Scientist: The target is a dinitrogenase iron-molybdenum cofactor biosynthesis domain-containing protein from Mycoplasmatota.

Target sequence: MRVAFAVNNNMITEHFGYCEYFVVYDISNNESLGSEIIKNPPHQRGLLPKFLKERNINVVVAGNMGQMAAENLKTNNIECYLGVSGRLVDVLNQYLEGKLKSNGVICNQHMHHGEGHHH

Starting antibody Fv, numbered sequentially along each chain: VH: QVQLVQSGAEVKKPGSSVKVSCKASGGTLRFALIGWVRQAPGQGLEWVGSVLPHFNFRNYARKFQGRVTITADKSSNIAYMELTSLRFEDTAVYYCARNKLIETDDNRYTLSFVVDVWGQGTTVTVSS VL: QSALTQPPSASGSPGQSVTISCTGTYNGIRKLRRVSWYQQHAGKVPKLMIFEDKKRPSGVPDRFSGSKSGNTASLTVSGLQAEDEADYYCSSPGQNYLYRVFGGGTKLTVL

Here is the predicted structure of the unmutated complex.
Amino acid sequence: MRVAFAVNNNMITEHFGYCEYFVVYDISNNESLGSEIIKNPPHQRGLLPKFLKERNINVVVAGNMGQMAAENLKTNNIECYLGVSGRLVDVLNQYLEGKLKSNGVICNQHMHHGEGHHH
Amino acid sequence: QVQLVQSGAEVKKPGSSVKVSCKASGGTLRFALIGWVRQAPGQGLEWVGSVLPHFNFRNYARKFQGRVTITADKSSNIAYMELTSLRFEDTAVYYCARNKLIETDDNRYTLSFVVDVWGQGTTVTVSS
Amino acid sequence: QSALTQPPSASGSPGQSVTISCTGTYNGIRKLRRVSWYQQHAGKVPKLMIFEDKKRPSGVPDRFSGSKSGNTASLTVSGLQAEDEADYYCSSPGQNYLYRVFGGGTKLTVL
């Protein structure tokens, strides 16, 4: 499973489309098998979800994203964790432990806008 | 081909700061993961932190968080490591190191963590 | 902190083979990945000998070989020569691939 974290200065970015880069982990059995850094392409207008799909991204972790981006991730079968903040290393560890919570809508094949899960 | 030349030895007092420079020749630091590794007298190698200038990426070892800053000046091809609030146990040789990036496609880079070029080292001595 | 364990010393006679181990701990590195090995002669800078578990950079003789089995990596030096007397360090990326760990080092003595 390939998980992309939207990052700025080692912090999860507040806005999906404005990250400087994505850090991508190949995850299997609750551990990372490797990491890549992918530069965010310039001047994206709703094409970033397709860009990530072409790179076999299954999950996106970010602070916020626009409704159009969330819809396009869903169309490309990319799950998302929204409302996430903190240092990349801490967020990654929470994800690997199965403890990362989306403070917004988790993107999947049936996204429901405005129904964040806070527990 | 690429050579890393570091600034000269430093003698510092506890509580002060040191800034070590590392200049590359025969290649650019822009697309390299630049690391700093230290070695205290009679001790092993210890990673301090890294910077990847092209991505404005930085990461530091937990024990140095808040005391270390690693930067690179892409135009001059010089990397820097600044360590503040110096302690006696910070006495060491500090090496700058180039780690290769392996580009796969479309600005996608695998973080190799393979050091292929070492600087000559800079001795930092912390004494009163 | 070092999450990689190496024996503090190893020795062999000229022409023999010596193997140096590097083992990850479950509190640090659960699985070794992309292990590299560095040689450091006294007073000199480290030199890359092995990367990606078993690959040799150009100019490193084939008598230096690396292997990995489970959570243990090994450096084997065959046809031991006097110039092989040095400290040897293993290294592996951490679990999040954002940091690097070194073993404590092994002093290889040629008898």
């Amino acid at each position: 499973m390939r998980v992309a974290f939207a990052v700025n200065n080692n912090m999860i970015t507040e806005h999906f489309g404005y990250c400087e880069y994505f850090v991508v982990y190949d995850i299997s059995n609750n551990e990372s098998l490797g990491s890549e850094i992918i530069k965010n392409p310039p001047h994206q207008r709703g094409l970033l979800p397709k860009f990530l799909k072409e790179r076999n991204i299954n999950v996106v972790v970010a602070g916020n994203m626009g409704q159009m981006a969330a819809e396009n991730l869903k169309t490309n079968n990319i799950e998302c964790y929204l409302g996430v903040s903190g240092r990349l290393v801490d967020v990654l560890n929470q994800y690997l432990e199965g403890k990362l919570k989306s403070n917004g809508v988790i993107c999947n094949q049936h996204m429901h806008h405005g129904e964040g899960h806070h527990h | 081909q690429v050579q890393l030349v570091q600034s000269g030895a430093e003698v510092k007092k506890p509580g002060s700061s040191v800034k070590v420079s590392c200049k590359a020749s025969g290649g650019t630091l822009r697309f390299a993961l630049i690391g700093w590794v230290r070695q205290a007298p009679g001790q092993g190698l210890e990673w301090v932190g890294s910077v990847l200038p092209h991505f404005n990426f930085r990461n530091y070892a937990r024990k140095f968080q808040g005391r270390v800053t690693i930067t690179a000046d892409k135009s001059s091809n010089i990397a820097y490591m600044e360590l503040t609030s110096l302690r006696f146990e910070d006495t060491a040789v500090y090496y700058c190191a180039r780690n290769k990036l392996i580009e796969t496609d479309d600005n996608r880079y695998t973080l190799s963590f393979v050091v292929d070029v070492w600087g000559q080292g800079t001795t930092v001595t912390v004494s009163s | 902190q070092s999450a990689l364990t190496q024996p503090p010393s190893a020795s062999g006679s000229p022409g023999q083979s010596v193997t140096i181990s590097c083992t990850g701990t479950y509190n640090g590195i659960r699985k070794l990945r992309r292990v590299s090995w560095y040689q450091q002669h006294a007073g000199k800078v480290p030199k890359l000998m092995i990367f990606e578990d078993k690959k040799r950079p150009s100019g490193v003789p084939d008598r230096f070989s690396g292997s990995k089995s489970g959570n243990t990596a090994s450096l084997t030096v065959s046809g031991l020569q006097a110039e092989d007397e040095a400290d040897y360090y293993c290294s592996s990326p951490g679990q999040n691939y954002l940091y690097r760990v070194f073993g404590g080092g092994t002093k290889l003595t040629v008898l």

Colleague: Every structure and outcome here comes from a computed prediction of the interface, not from measurement.

Scientist: What does VH Y109T do in CDR-H3?

Colleague: It ranks far worse than the start, our first reference. VH Tyr109 makes a backbone-to-backbone hydrogen bond with target Ile37, and with threonine the antibody cannot be placed reliably. Threonine could make the same bond, so that contact alone doesn't explain the loss.

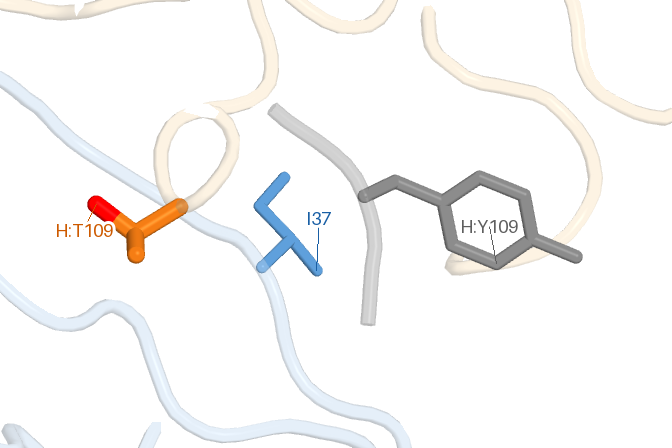
VH Y109T overlaid on the reference pose, with the old side chain gray, the new one orange and target Ile37 blue. These views use one predicted model apiece and draw its polar contacts as dashes; only those that persist from model to model count as bonds in the text.

Scientist: And VH N56Y/D106E with VL R33Y?

Colleague: That variant is a poorer predicted binder, with an uncertain pose. In CDR-L1, VL Arg33 forms a salt bridge with target Glu31, which tyrosine cannot do, and bonds to the target's Ser32 backbone. VH Asn56 and Asp106 only graze the target, but their mutations may contribute too.

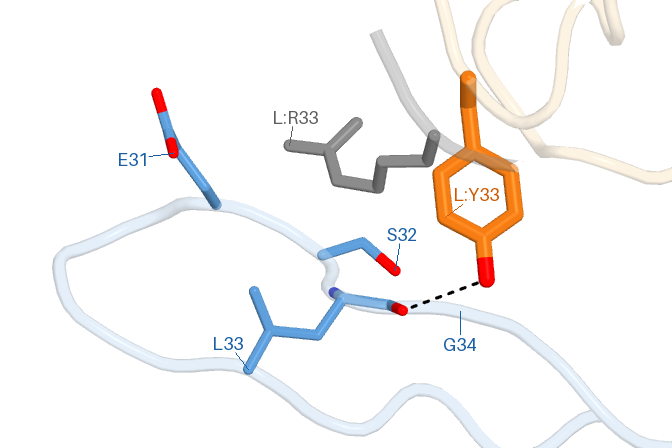
VL R33Y beside target Glu31, Ser32, Leu33 and Gly34.

Scientist: What about VH D106E/N107Y/T110V with VL L98Y?

Colleague: It ranks far better and becomes the reference. VH Tyr107 keeps asparagine's backbone bond to target Lys39 and reaches target Pro41, Pro42 and Phe51, nonpolar rings that suit an aromatic partner. VH Val110 rests against target Glu36, while VH Glu106 has no lasting contact. In CDR-L3, VL Tyr98 trades leucine's contact with target Leu88 for a hydrogen bond to target Ser35. No single mutation can take the credit.

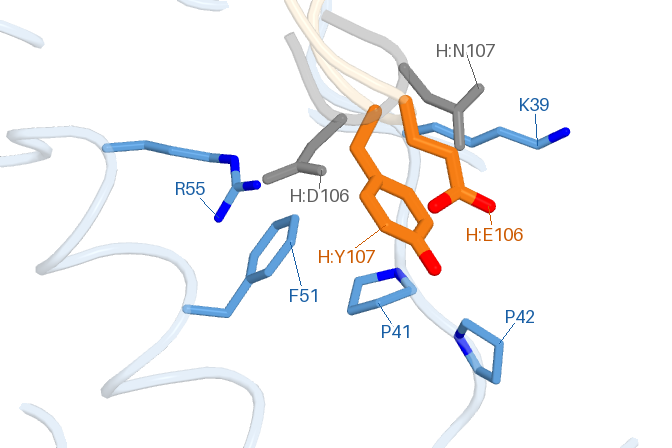
VH D106E/N107Y with target Lys39, Pro41, Pro42, Phe51 and Arg55.

Scientist: How does VH Y109D fare on that background?

Colleague: It is predicted to be very damaging, and no dependable pose emerges. Aspartate, like threonine, retains the backbone atoms needed to pair with target Ile37, so I infer that the tyrosine ring helps hold CDR-H3 in shape.

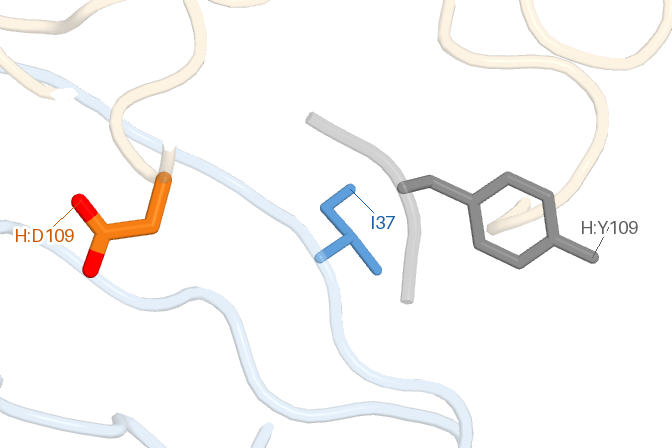
VH Y109D overlaid on the reference pose near target Ile37.

Scientist: Suppose we combine VH F57Y/Y107D with VL N96E/Y98E?

Colleague: The variant ranks worse, and its pose shifts. VH Asp107 keeps the backbone bond but loses the ring's packing, while VH Tyr57 in CDR-H2 gives up target Asn10, Val23 and Leu88. VL Glu96 bonds to target Tyr25, but VL Glu98 lets go of target Ser35. Lost packing is a plausible cause.

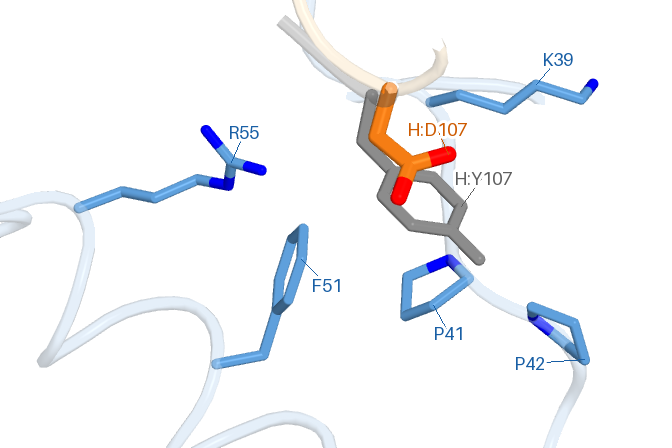
VH Y107D with target Lys39, Pro41, Pro42 and Phe51.

Scientist: What happens with VH F113Y and VL K31N/Y97L?

Colleague: They are predicted to be tolerated, with little change, so the reference stays. VH Tyr113 gains a bond to the target's Ser35 backbone, while VL Asn31 loses lysine's salt bridge to target Glu31. VL Leu97 drops tyrosine's bonds to the target backbone but meets target Tyr25. Gains and losses may cancel.

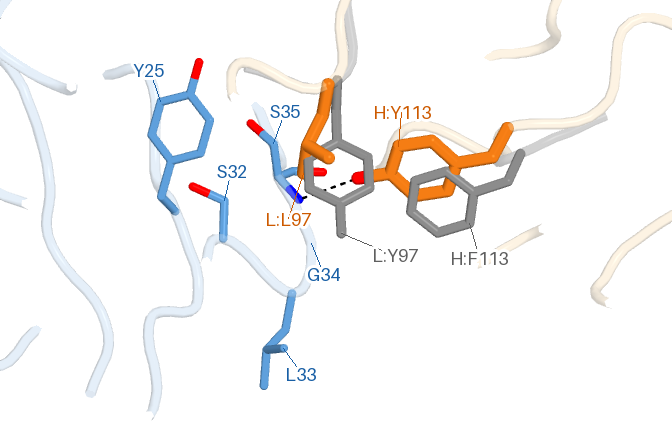
VL Y97L and VH F113Y near target Tyr25 and Ser32 through Ser35.

Scientist: And VH L52V/F55V/Y107Q with VL N96L?

Colleague: That one is predicted to bind far more weakly. Both CDR-H2 valines still touch target Ile37, but VH Val55 no longer reaches target Lys39, and VH Gln107 keeps only its backbone bond. VL Leu96 adds nonpolar contact with target Val89 and Leu92, apparently too little to offset losing two aromatic rings.

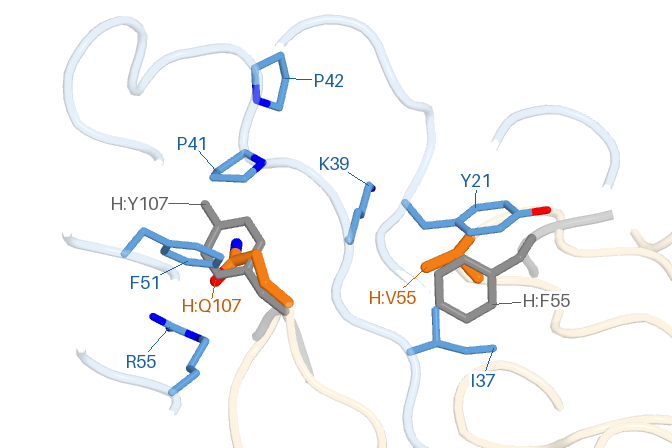
VH F55V/Y107Q with target Tyr21, Ile37, Lys39, Pro41, Pro42 and Phe51.

Scientist: What about VH L52K/R108G/F113K with VL Y98F?

Colleague: It ranks far worse, with no reliable placement. Glycine removes VH Arg108's salt bridge to target Glu36, and VL Phe98 lacks tyrosine's hydrogen-bonding hydroxyl. VH Lys52 brings charge where leucine lay against target Ile37, and VH Lys113 replaces a ring near target Gly34. Any of these could matter.

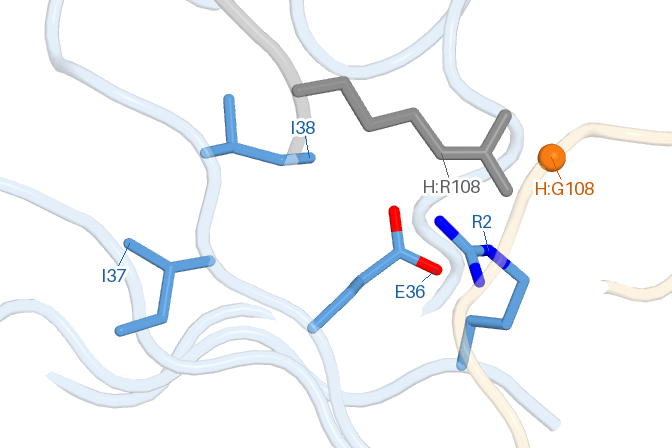
VH R108G overlaid on the reference pose near target Arg2, Glu36, Ile37 and Ile38.

Scientist: And VL Y97L alone?

Colleague: It is a better predicted binder and becomes the reference. Tyrosine bonded to the backbone of target Ser32 and Leu33, whereas leucine nestles against target Tyr25, Ser32 and Gly34. A compact nonpolar fit seems worth more here than those bonds. Its earlier companions, VH F113Y and VL K31N, probably masked the benefit between them.

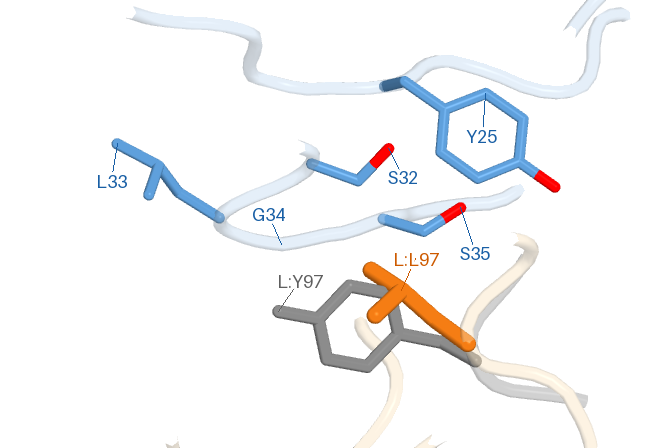
VL Y97L beside target Tyr25 and Ser32 through Ser35.

Scientist: Back in CDR-H3, what does VH Y107M/R108W/V110H do?

Colleague: It gives a much poorer predicted binder whose pose is unresolved. It removes the ring lying against target Pro41 and Phe51, along with the arginine and valine that engage target Glu36. Their separate effects can't be told apart.

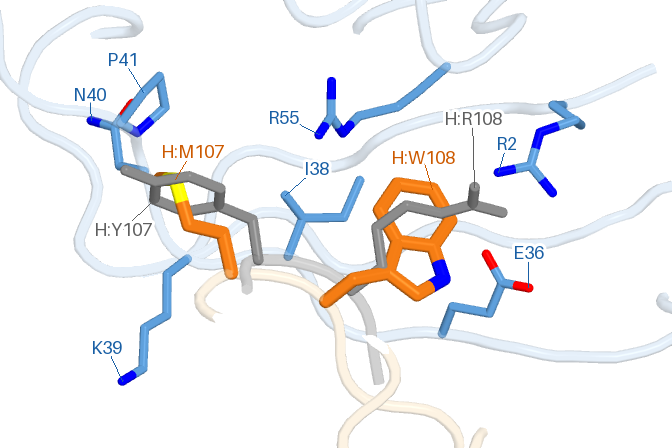
VH Y107M/R108W with target Arg2, Glu36, Ile38, Lys39 and Pro41.

Scientist: How about VH F57M with VL R34F/P57A/L97K?

Colleague: This variant ranks worse. VH Met57 keeps target Tyr21 but loses target Asn10, Val23 and Leu88. VL Phe34 cannot make arginine's bond to the target's Leu33 backbone, and VL Lys97 leaves target Tyr25 while bonding to target Ser32. VL position 57, in CDR-L2, has no steady contact either way.

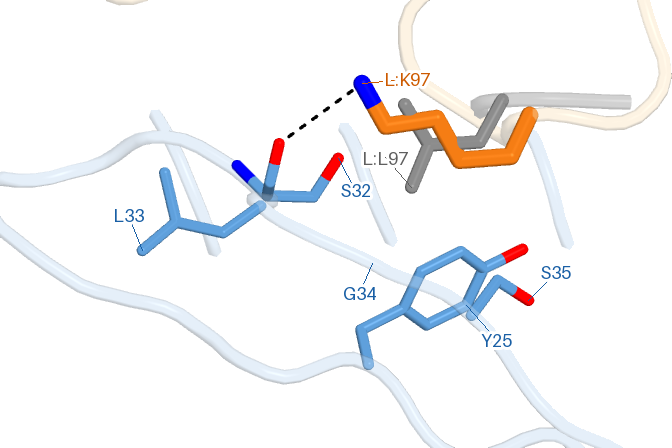
VL L97K near target Tyr25 and Ser32 through Ser35.

Scientist: And VH R58K/N59W with VL R33I/Y98R?

Colleague: Binding is predicted to be far weaker. VL Ile33 touches target Leu33 but forfeits the salt bridge to target Glu31 and the bond to target Ser32. VL Arg98 loses target Ser35, and VH Lys58 loses a backbone bond to target Asn10, while VH Trp59 finds no partner. The missing polar contacts may add up.

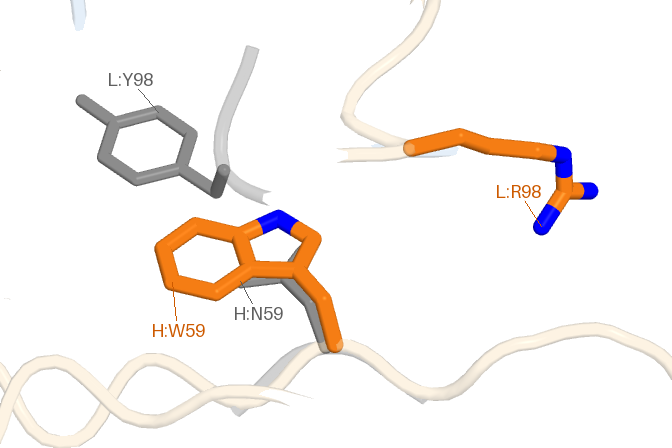
VL Y98R and VH N59W, with the old binder overlaid on the new pose and no target residue near enough to draw.

Scientist: What does VL N96D do in CDR-L3?

Colleague: It ranks about the same and isn't kept. Like asparagine, aspartate bonds through its backbone to target Tyr25 and touches target Val89, so the added charge seems to matter little.

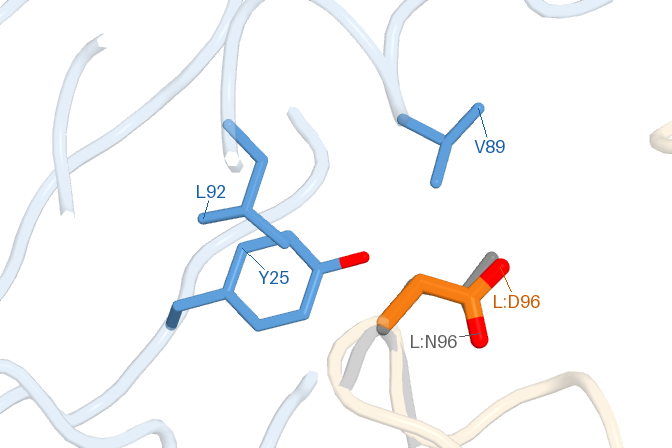
VL N96D with target Tyr25, Val89 and Leu92.

Scientist: What about VH N56V/T104E with VL R34H?

Colleague: The combination is predicted to be advantageous and becomes the reference. VL His34 preserves arginine's bond to the target's Leu33 backbone. VH Val56, like asparagine, only brushes the target, and VH position 104 makes no stable contact before or after. The contacts don't explain this gain.

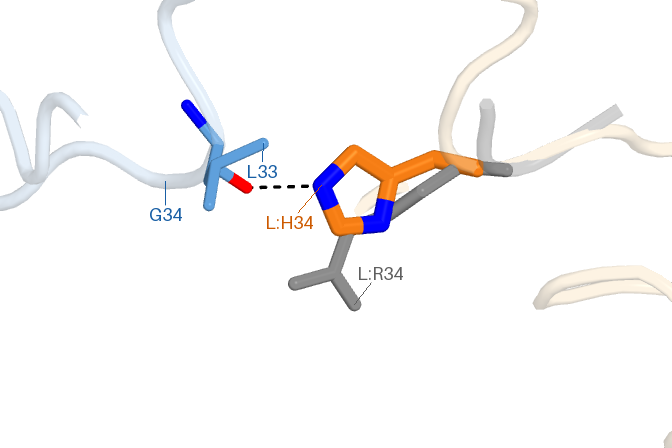
VL R34H beside target Leu33 and Gly34.

Scientist: And VH V56N/F57K/L111A?

Colleague: It ranks far worse and cannot be positioned with confidence. Besides restoring VH Asn56, it puts lysine where VH Phe57 met target Val23 and Leu88, probably a poor setting for a charge. It also trims VH Leu111, whose backbone pairs with target Ser35.

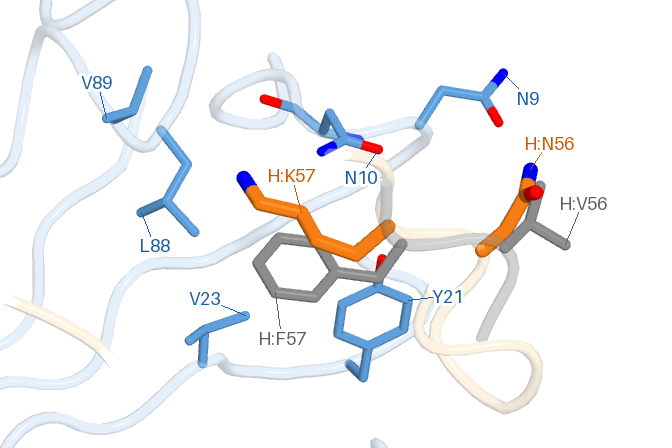
VH V56N/F57K overlaid on the reference pose near target Asn10, Tyr21, Val23 and Leu88.

Scientist: How does VH R58K/D105S/Y107K/Y109N fare?

Colleague: It is predicted to be severely damaging, leaving the pose in doubt. VH Arg58's backbone had bonded to target Asn10, and VH Asp105 only skimmed target Arg55. Both tyrosines that pair with target Ile37 and Lys39 are replaced. Given the single mutations at VH Tyr109, losing that residue might be enough.

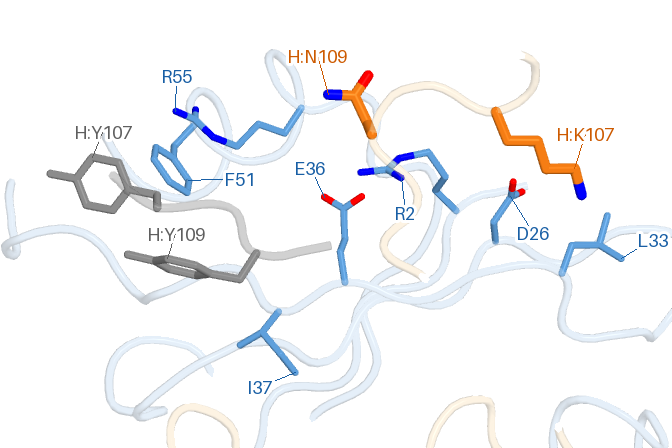
VH Y107K/Y109N overlaid on the reference pose near target Glu36, Ile37, Phe51 and Arg55.

Scientist: And VL R33K in CDR-L1?

Colleague: Predicted binding is essentially unchanged, so the reference stays. Lysine keeps arginine's bond to the target's Ser32 backbone and forms a salt bridge with target Glu31, as arginine did in earlier references. Either long, positive side chain seems to serve.

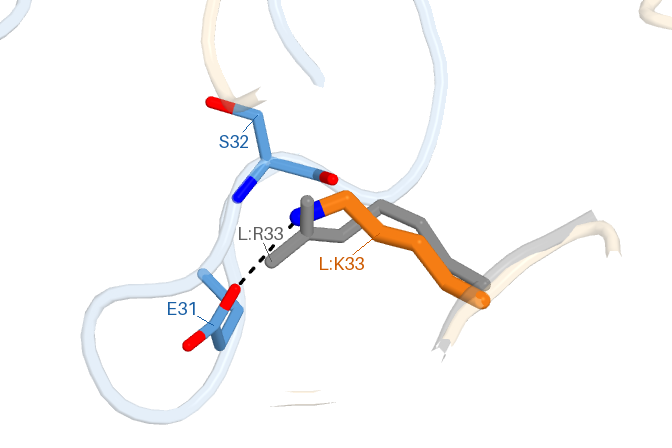
VL R33K with target Glu31 and Ser32.

Scientist: Which design ranks best overall?

Colleague: The one carrying VH N56V/T104E/D106E/N107Y/T110V and VL R34H/Y97L/L98Y. It is predicted to bind far more tightly than the start, with a confidently modelled interface.

Its sequence: VH: QVQLVQSGAEVKKPGSSVKVSCKASGGTLRFALIGWVRQAPGQGLEWVGSVLPHFVFRNYARKFQGRVTITADKSSNIAYMELTSLRFEDTAVYYCARNKLIEEDEYRYVLSFVVDVWGQGTTVTVSS VL: QSALTQPPSASGSPGQSVTISCTGTYNGIRKLRHVSWYQQHAGKVPKLMIFEDKKRPSGVPDRFSGSKSGNTASLTVSGLQAEDEADYYCSSPGQNLYYRVFGGGTKLTVL

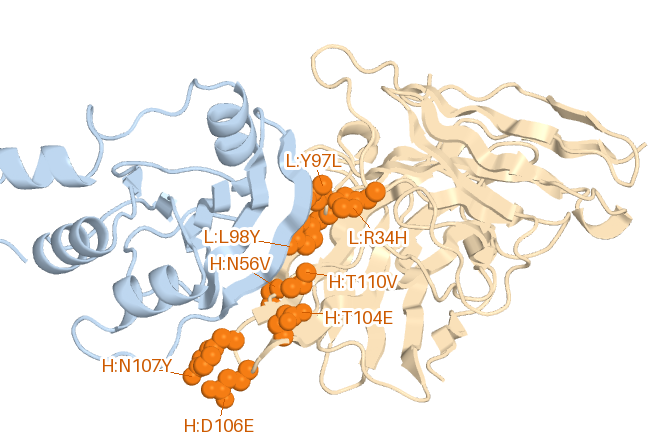
The whole final complex, with the target pale blue, the binder pale orange and side chains that differ from the start as orange spheres.

Scientist: So what does this target want from a binder?

Colleague: The predictions favor a CDR-H3 that pairs its backbone with the target strand at Ser35, Ile37 and Lys39. Tyrosine at VH 109 has the clearest support, and a single mutation also favors leucine over tyrosine at VL 97, beside target Tyr25.

Combined mutations give less direct evidence. They favor tyrosine at VH 107 against target Pro41, Pro42 and Phe51, phenylalanines at VH 55 and 57 over target Tyr21, Val23, Ile37 and Leu88, and VH Arg108 and Val110 at target Glu36. On VL they favor Tyr98 at target Ser35, arginine or lysine at 33, and a hydrogen-bond donor at 34.

The predictions argue against shrinking the VH aromatic residues, putting charges on those nonpolar patches, or removing the polar partners of target Glu31, Ser35 and Glu36. Keeping a backbone bond appears insufficient when the packing around it is lost.